# A nanobody against SarZ, one step at a time

SarZ is a bacterial transcriptional regulator of the helix-turn-helix type. The site considered here was mostly helical, mixing acidic and basic side chains with hydrophobic patches, and included a loop near the C-terminus. The binder was a nanobody (VHH) of 116 residues.

Target sequence: MGIELKLFISLNKTVNSFTKKTNKIVTQYDITYSQFAVLEVLYHKGALSLGEVKEKILSSSGTIAIIIKNLEKNDLIVKFQDNKDKRKYILKLTTKGMNLISEVFPKNEEMIINSMNVLNFAEQEYMLNCLKKITGYKR

Starting binder: QVQLVESGGGLVQPRGSLRLSCAASGFILSRLFVSWYRQAPGKEREMVSTISRNSKNINYSDSVKGRFTISRDNAKNTVYLHMNSLKPEDTAVYYCNAVSLFWDPWGQGTQVTVSS

This is the structural model for those sequences.
Amino acid sequence: MGIELKLFISLNKTVNSFTKKTNKIVTQYDITYSQFAVLEVLYHKGALSLGEVKEKILSSSGTIAIIIKNLEKNDLIVKFQDNKDKRKYILKLTTKGMNLISEVFPKNEEMIINSMNVLNFAEQEYMLNCLKKITGYKR
Amino acid sequence: QVQLVESGGGLVQPRGSLRLSCAASGFILSRLFVSWYRQAPGKEREMVSTISRNSKNINYSDSVKGRFTISRDNAKNTVYLHMNSLKPEDTAVYYCNAVSLFWDPWGQGTQVTVSS
Repeated sequence: MGIELKLFISLNKTVNSFTKKTNKIVTQYDITYSQFAVLEVLYHKGALSLGEVKEKILSSSGTIAIIIKNLEKNDLIVKFQDNKDKRKYILKLTTKGMNLISEVFPKNEEMIINSMNVLNFAEQEYMLNCLKKITGYKR
Repeated sequence: QVQLVESGGGLVQPRGSLRLSCAASGFILSRLFVSWYRQAPGKEREMVSTISRNSKNINYSDSVKGRFTISRDNAKNTVYLHMNSLKPEDTAVYYCNAVSLFWDPWGQGTQVTVSS
């Protein structure tokens, strides 16, 4: 077992490093990483059902309920019943939530861009293609 | 309806030009990184160009650098790829992709064919 294990360890260290940097940003706004993920997907895609949000941020069922409750408590989102399926709930950003994520999202994006700048574009493209091969993701 | 729609593809002579458009419906494209990809028959989909939200970070693959220009028109919720000096090897389906951390929608693609 040689370079394959080194690659796996390096990938995990890289993910942990980015997560730590994102946490530094989002805690300045009194939100958790998981709360940021919910706000970010609603910011970009608009109002979504609870199931759609869970799917996109890959959260466990028990964890998503707690995240949503805390976001509602802080007036960052609203939850209401779907007009056509009253067992479905729709999540939407409040004005406060929109204002918060509008500030946080660009800061996190800039952090990612700056962190990746140790690689030139050709290196970034090569690495992305390699990662897609490993995951089987063709798009 | 939430979607990306590419347009502007077609048949063109070598050394000709085309402008591709990527228009977003149902969301704000200026909030997202946008990339153009292409896929030729029998080949892997490859990145062609990227543009950041504020247009300050623009990249091109080596195969198109100097010939293609990516740009953004936020008022029209659209990103463009202006393709000059086209070659037969540029023949592919061109796809638009918008990217955020948890959502990366794709368009259905537009065919570009450069006759040999």

Every structure and effect on binding described here came from computation, not experiment. Residues are numbered sequentially along each chain, without an antibody numbering scheme. Each step made replacements in the template, meaning the best design so far.

In the starting model, the binder's CDR1 and CDR3 loops converged on target H44, with CDR3 also reaching target E40 and its hydrophobic neighbours. CDR2 met target E109, while the framework touched target F121 and R139.

## CDR1 and its CDR3 neighbours

Step 1 combined R31L in CDR1 with L101D and W103Y in CDR3. Once these were introduced, the nanobody became a far weaker predicted binder. Binder R31 had rested against target Y43 and hydrogen-bonded to its backbone, binder L101 had met target F36 and E40, and binder W103 had covered target H44 and K45. The variant could not be placed reliably. Leucine has no side-chain hydrogen-bond donor, and aspartate might have repelled target E40, but the effects could not be separated.

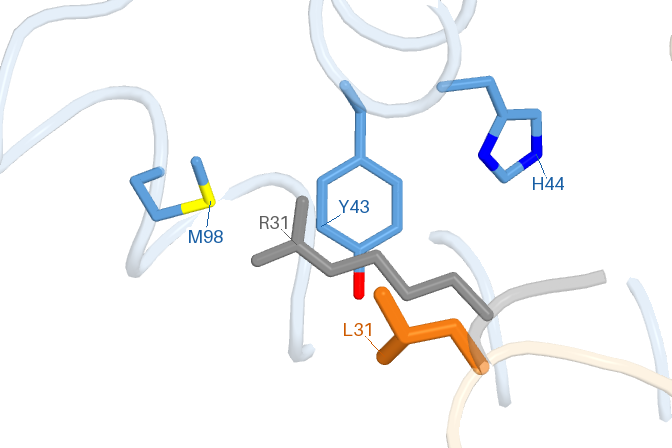
Binder R31L beside target Y43, H44 and M98, with the old side chain gray, the new one orange and target residues blue. Dashes in these pictures mark polar contacts in a single prediction; the text follows the consensus of the predictions, so the two can differ.

Step 2 made F33L alone, in CDR1. In terms of predicted binding, this was a setback from the template. The phenylalanine had lain against target E109 and I113, whereas leucine kept no steady contact. Binder L101 gained a backbone hydrogen bond to target E40, but in this template that apparently did not make up for the lost ring.

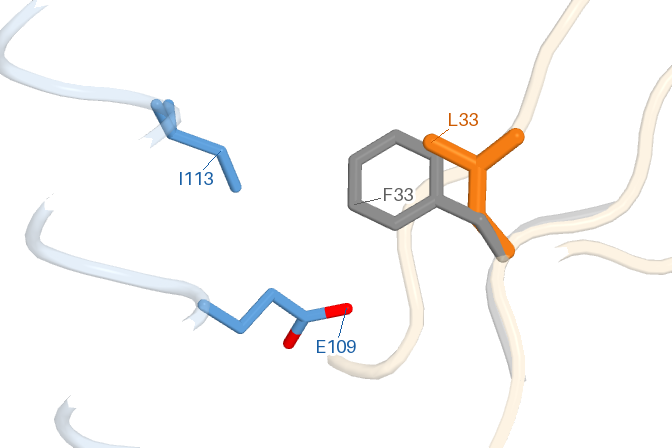
Binder F33L with target E109 and I113.

Step 3 made R31H alone. For this binder, the replacement greatly hindered modelled binding. No trustworthy arrangement of the complex emerged. Histidine is shorter than arginine and usually neutral, so it plausibly could not both lie along target Y43 and reach that residue's backbone.

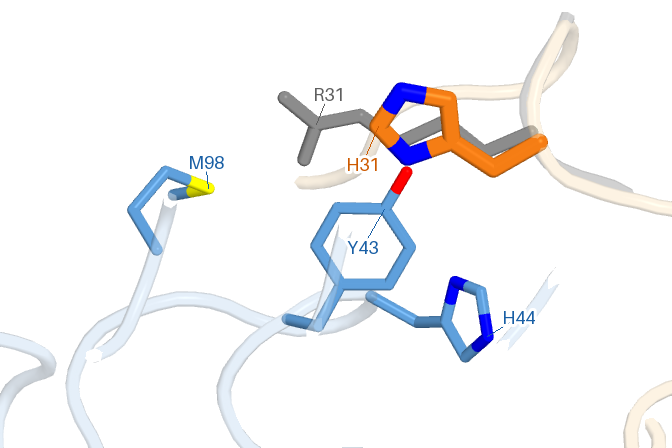
Binder R31H with target Y43, H44 and M98.

## CDR3 and the surface from target E40 to Y137

Step 4 joined F27W in CDR1 and T50V in CDR2 to L101F and W103Y. The computed verdict on binding was that it worsened sharply. Binder F27 and T50 had only grazed target H44 and F121, respectively, while the two CDR3 residues had been closely engaged. Larger rings at 27 and 101 and a smaller one at 103 reshaped the binding face, but without a dependable model the cause stayed open.

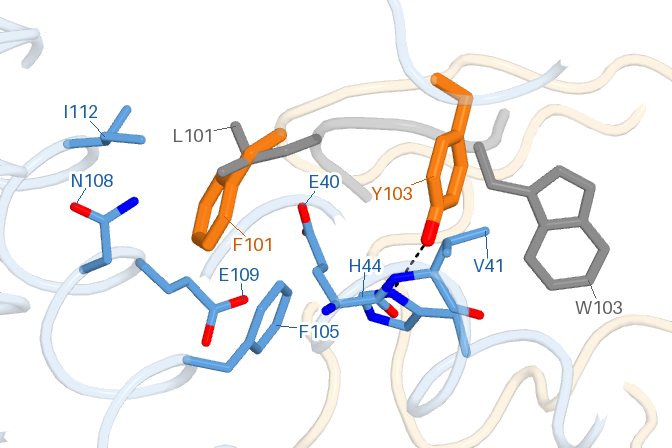
Binder L101F and W103Y amid target residues including E40, V41, H44 and F105.

Step 5 made D104V alone, in CDR3. Predicted affinity was greatly diminished versus the template. The aspartate had hydrogen-bonded to target Y137, and the variant had no convincing placement. A carboxylate readily accepts a hydrogen bond from a tyrosine hydroxyl, whereas valine's side chain cannot, which suggested that this link helped position the loop.

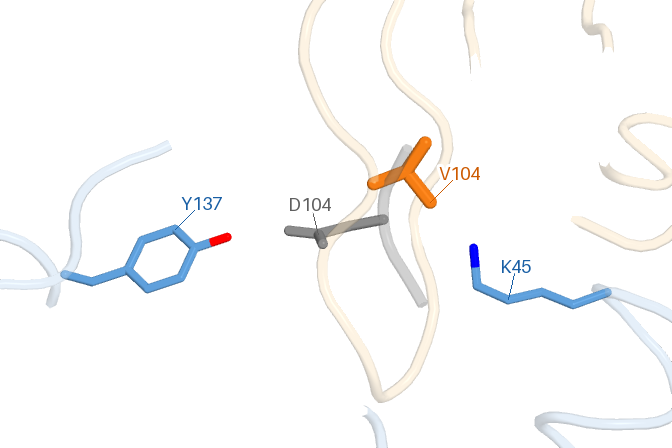
Binder D104V with target K45 and Y137.

Step 6 brought together N57R in CDR2, L101A and D104I. With these in place, the nanobody was expected to bind far more weakly. Binder N57 had only brushed target I113. Alanine removed most of the side chain that had met target F36 and E40, and isoleucine could not reproduce the hydrogen bond to target Y137. The new contacts were uncertain, although the result agreed with step 5.

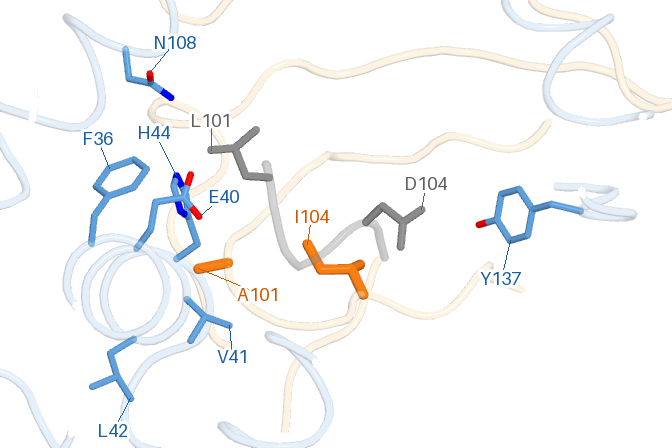
Binder L101A and D104I, laid onto the template's pose, near target F36, E40, H44 and Y137.

Step 7 combined R53H and N57I in CDR2 with F102L and W103Y. In computed binding, the set fell far behind the template. Binder R53 had formed a salt bridge with target E109 and leaned on target F105 and P106. Binder F102 had nestled among target A37, E40, V41 and I57. Losing the charge or shrinking the CDR3 side chains could have mattered, but the complex was too uncertain to tell.

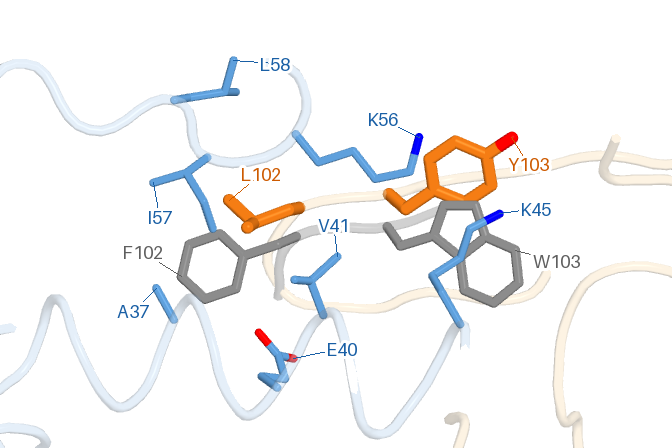
Binder F102L and W103Y near target A37, E40, V41, K45 and I57.

Step 8 made L32I in CDR1, N59D in the framework, F102L and D104N. Together they were predicted to hinder binding severely. Binder L32 had touched target H44, and binder N59 target F121. No reliable structure showed what became of these contacts or those of CDR3. Each replacement looked conservative, yet two altered charge, one moved a branch point and one removed an aromatic ring.

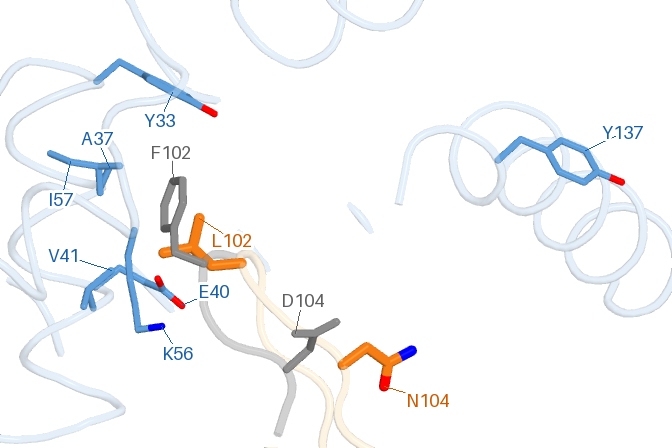
Binder F102L and D104N near target A37, V41, I57 and Y137.

Step 9 combined N59Y, L101N and W103Y. The verdict on modelled binding was much worse. Binder Y59 still met target F121, and binder N101 hydrogen-bonded to target E40 and N108 but lacked leucine's contact with target F36. Binder Y103 kept target K45 and lost H44.

Elsewhere, binder F27 and I28 gained contacts with target K45 and H44, respectively, while binder F102 left target V41 and I57 and picked up target Y33. Polar groups must shed water to bond at an interface, so the new hydrogen bonds may have been poor payment for the lost hydrophobic packing.

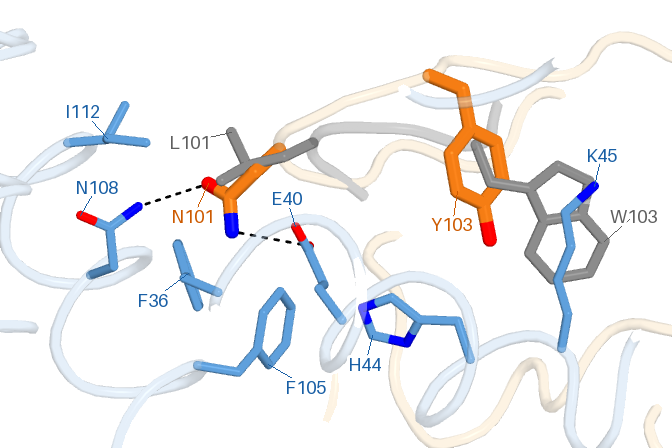
Binder L101N and W103Y near target F36, E40, H44, K45 and N108.

Step 10 made F102Y alone. Predicted affinity improved over the template. Like phenylalanine, tyrosine sat against target A37, E40, V41 and I57, so the contacts did not explain the gain. Its hydroxyl may have suited the polar edge of this patch while the ring preserved the fit. This variant became the template.

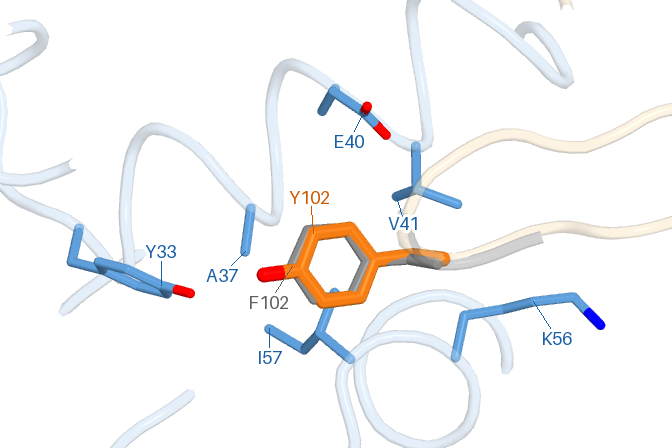
Binder F102Y among target Y33, A37, E40, V41, K56 and I57.

## CDR2, target E109 and the adjoining loops

Step 11 made N54T alone, in CDR2. Once it was introduced, the nanobody became a much weaker binder in the prediction. Neither side chain held a steady contact with the target. However, binder F33 lost its hold on target E109 and I113, while framework M47 gained contact with target E125. The effect therefore seemed indirect, perhaps because branched threonine shifted the loop in a way its neighbours in this template could not accommodate.

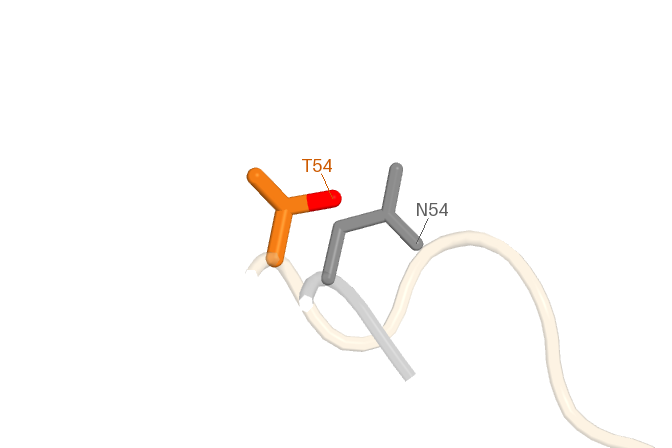
Binder N54T, with no target residue close enough to be drawn.

Step 12 combined F27L, Y102R and D104L. In terms of expected binding, this was a large move backward. The variant found no clear position on the target. Binder F27 had been peripheral, but arginine put a charge where a ring had met target A37, V41 and I57, and leucine removed the carboxylate that had faced target Y137. Either could have contributed.

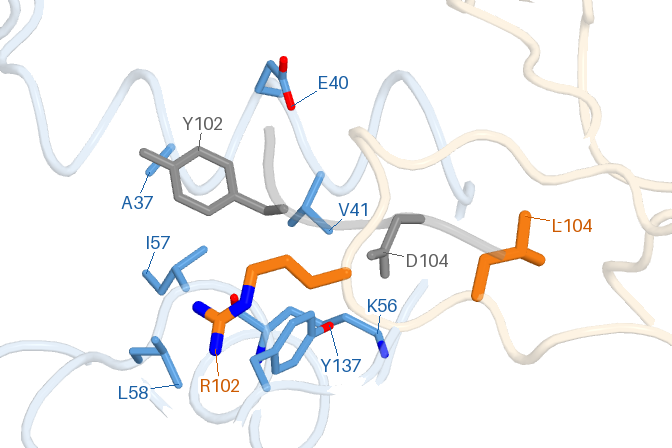
Binder Y102R and D104L, laid onto the template's pose, near target A37, E40, V41, I57 and Y137.

Step 13 made F33L, R53S, N54T and the reversion Y102F. For this binder, the combination helped predicted binding. Binder S53 traded arginine's salt bridge for backbone and side-chain hydrogen bonds to target E109. Binder T54 now rested on target P106, binder L33 only skimmed target E109 and I113, and binder F102 met target A37 and I57. In addition, binder R31 reached target M98, binder N57 settled against target I113, and binder M47 made a backbone hydrogen bond to target E125.

F33L and N54T had each been unfavorable alone, and Y102F undid an earlier gain, so context probably mattered. A small serine may have let CDR2 sit closer to the target, although R53S was never tried by itself. All four replacements passed into the template.

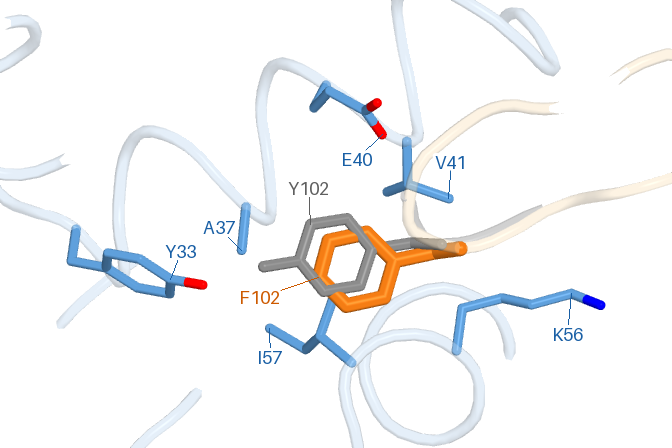
Binder Y102F among target Y33, A37, E40, V41, K56 and I57.

Step 14 combined L33F, S52I in CDR2, N59R and F102L. The computed verdict was that binding worsened greatly. Binder L33 and S52 had made only glancing contact with target E109 and I113, and the new geometry could not be established. Added bulk there might have crowded the helix, but the charge introduced near target F121 and the ring removed near target I57 were also possible causes.

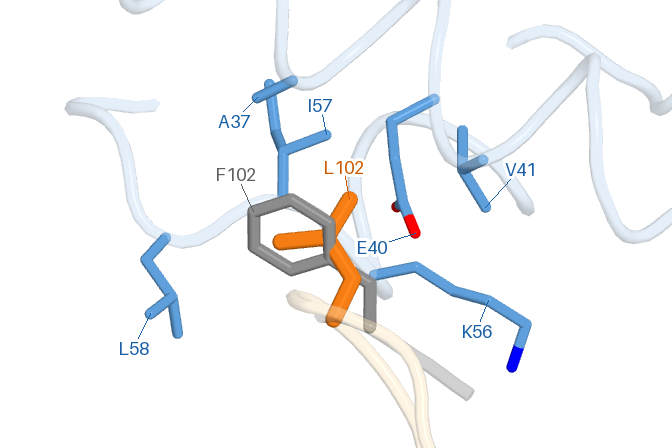
Binder F102L near target A37, E40, V41, K56 and I57.

Step 15 made R31Q, L33A, S52I and S53R. Modelled affinity dropped far below the template's. Glutamine shortened and neutralized the side chain that had spanned target Y43 and M98, while arginine displaced the serine bonded to target E109. No credible complex resulted. Arginine at binder position 53 had been accommodated earlier, so it could not simply be blamed, but offering a salt bridge again did not rescue this set.

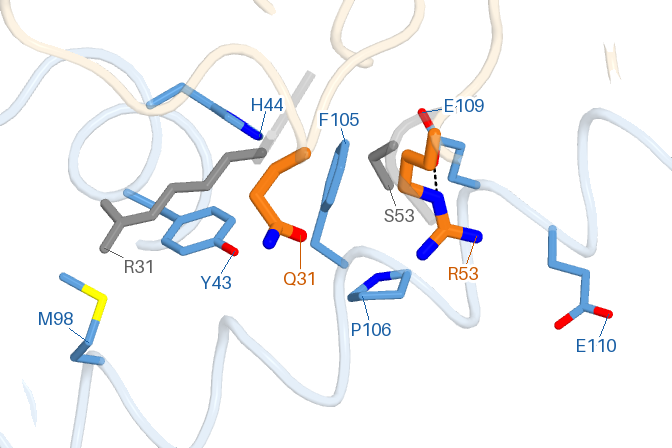
Binder R31Q and S53R near target Y43, H44, M98, P106 and E109.

## The loops around target E40 and H44

Step 16 combined L33Q, S53G, T54Y and L101R. With these introduced, the nanobody was predicted to bind far less tightly. Binder R101 formed a salt bridge with target E40 and a hydrogen bond to target Y33, binder Y54 stayed on target P106, and binder residues 26 to 28 gained contacts around target H44 and K45.

Against that, binder G53 lost the hydrogen bonds to target E109 and, like binder Q33, only brushed it. Binder N59 left target F121, and binder S100 and W103 left target H44. The attractive new charge pair apparently did not offset these scattered losses.

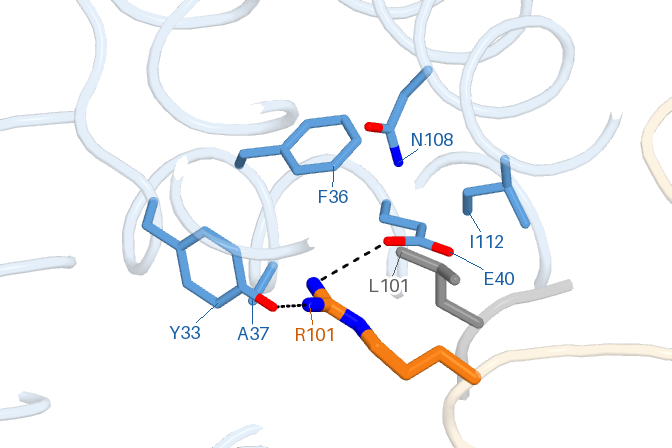
Binder L101R near target Y33, F36, A37 and E40.

Step 17 made L32F in CDR1 with S100A and L101F in CDR3. In terms of predicted binding, this was an improvement over the template. Binder F32 and A100 both kept their predecessors' contact with target H44. Binder F101 retained the backbone hydrogen bond to target E40, though not leucine's packing against target F36 and E40. An aromatic ring and a nonpolar methyl group may have enclosed the histidine better, but the contacts did not establish this, and no replacement was isolated. All three were kept.

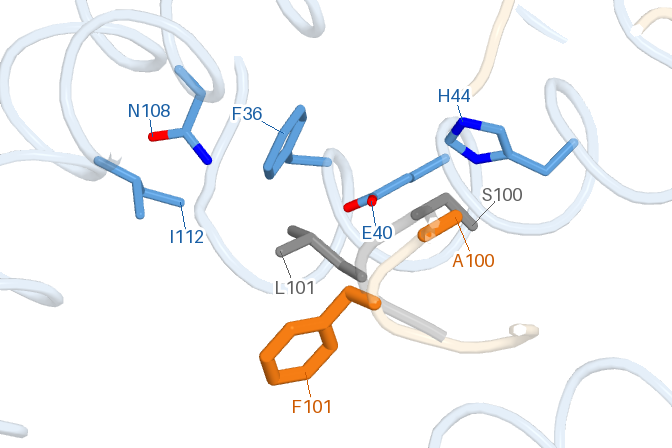
Binder L101F and S100A near target F36, E40, H44, N108 and I112.

## The whole interface

The design from step 17 was the best overall, with predicted binding far better than at the start. It carried L32F, F33L, R53S, N54T, S100A and L101F.

Final binder: QVQLVESGGGLVQPRGSLRLSCAASGFILSRFLVSWYRQAPGKEREMVSTISSTSKNINYSDSVKGRFTISRDNAKNTVYLHMNSLKPEDTAVYYCNAVAFFWDPWGQGTQVTVSS

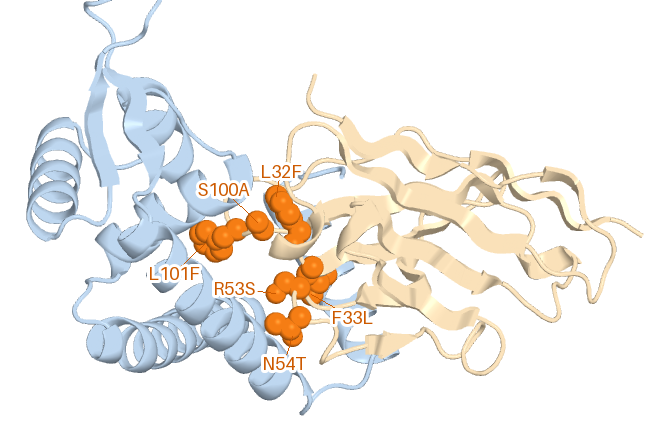
The whole final complex, with the target pale blue, the binder pale orange and side chains that differ from the start as orange spheres.

Around target Y43, H44 and K45, the predictions favored a long hydrogen-bond donor, arginine, at binder position 31, supported by binder F32, A100 and W103. They favored an aromatic ring at binder 102 for target A37, V41 and I57, with tyrosine ahead of phenylalanine in the only direct comparison, and aspartate at binder 104 for target Y137. Near target P106 and E109, the preferred combination was a small, polar binder S53 together with L33 and T54. The framework completed the surface, with binder M47, N59 and S61 against target F121 and binder W106 against target R139.

The predictions argued most directly against R31H and D104V, and against making F33L or N54T alone. W103Y, a nonaromatic residue at binder 102 and a polar or charged one at binder 101 appeared only in unfavorable combinations, which made them grounds for caution with no individual effect established. Overall, the models favored preserving the CDR3 packing and the polar links on either side of it over gaining new hydrogen bonds or salt bridges at their expense.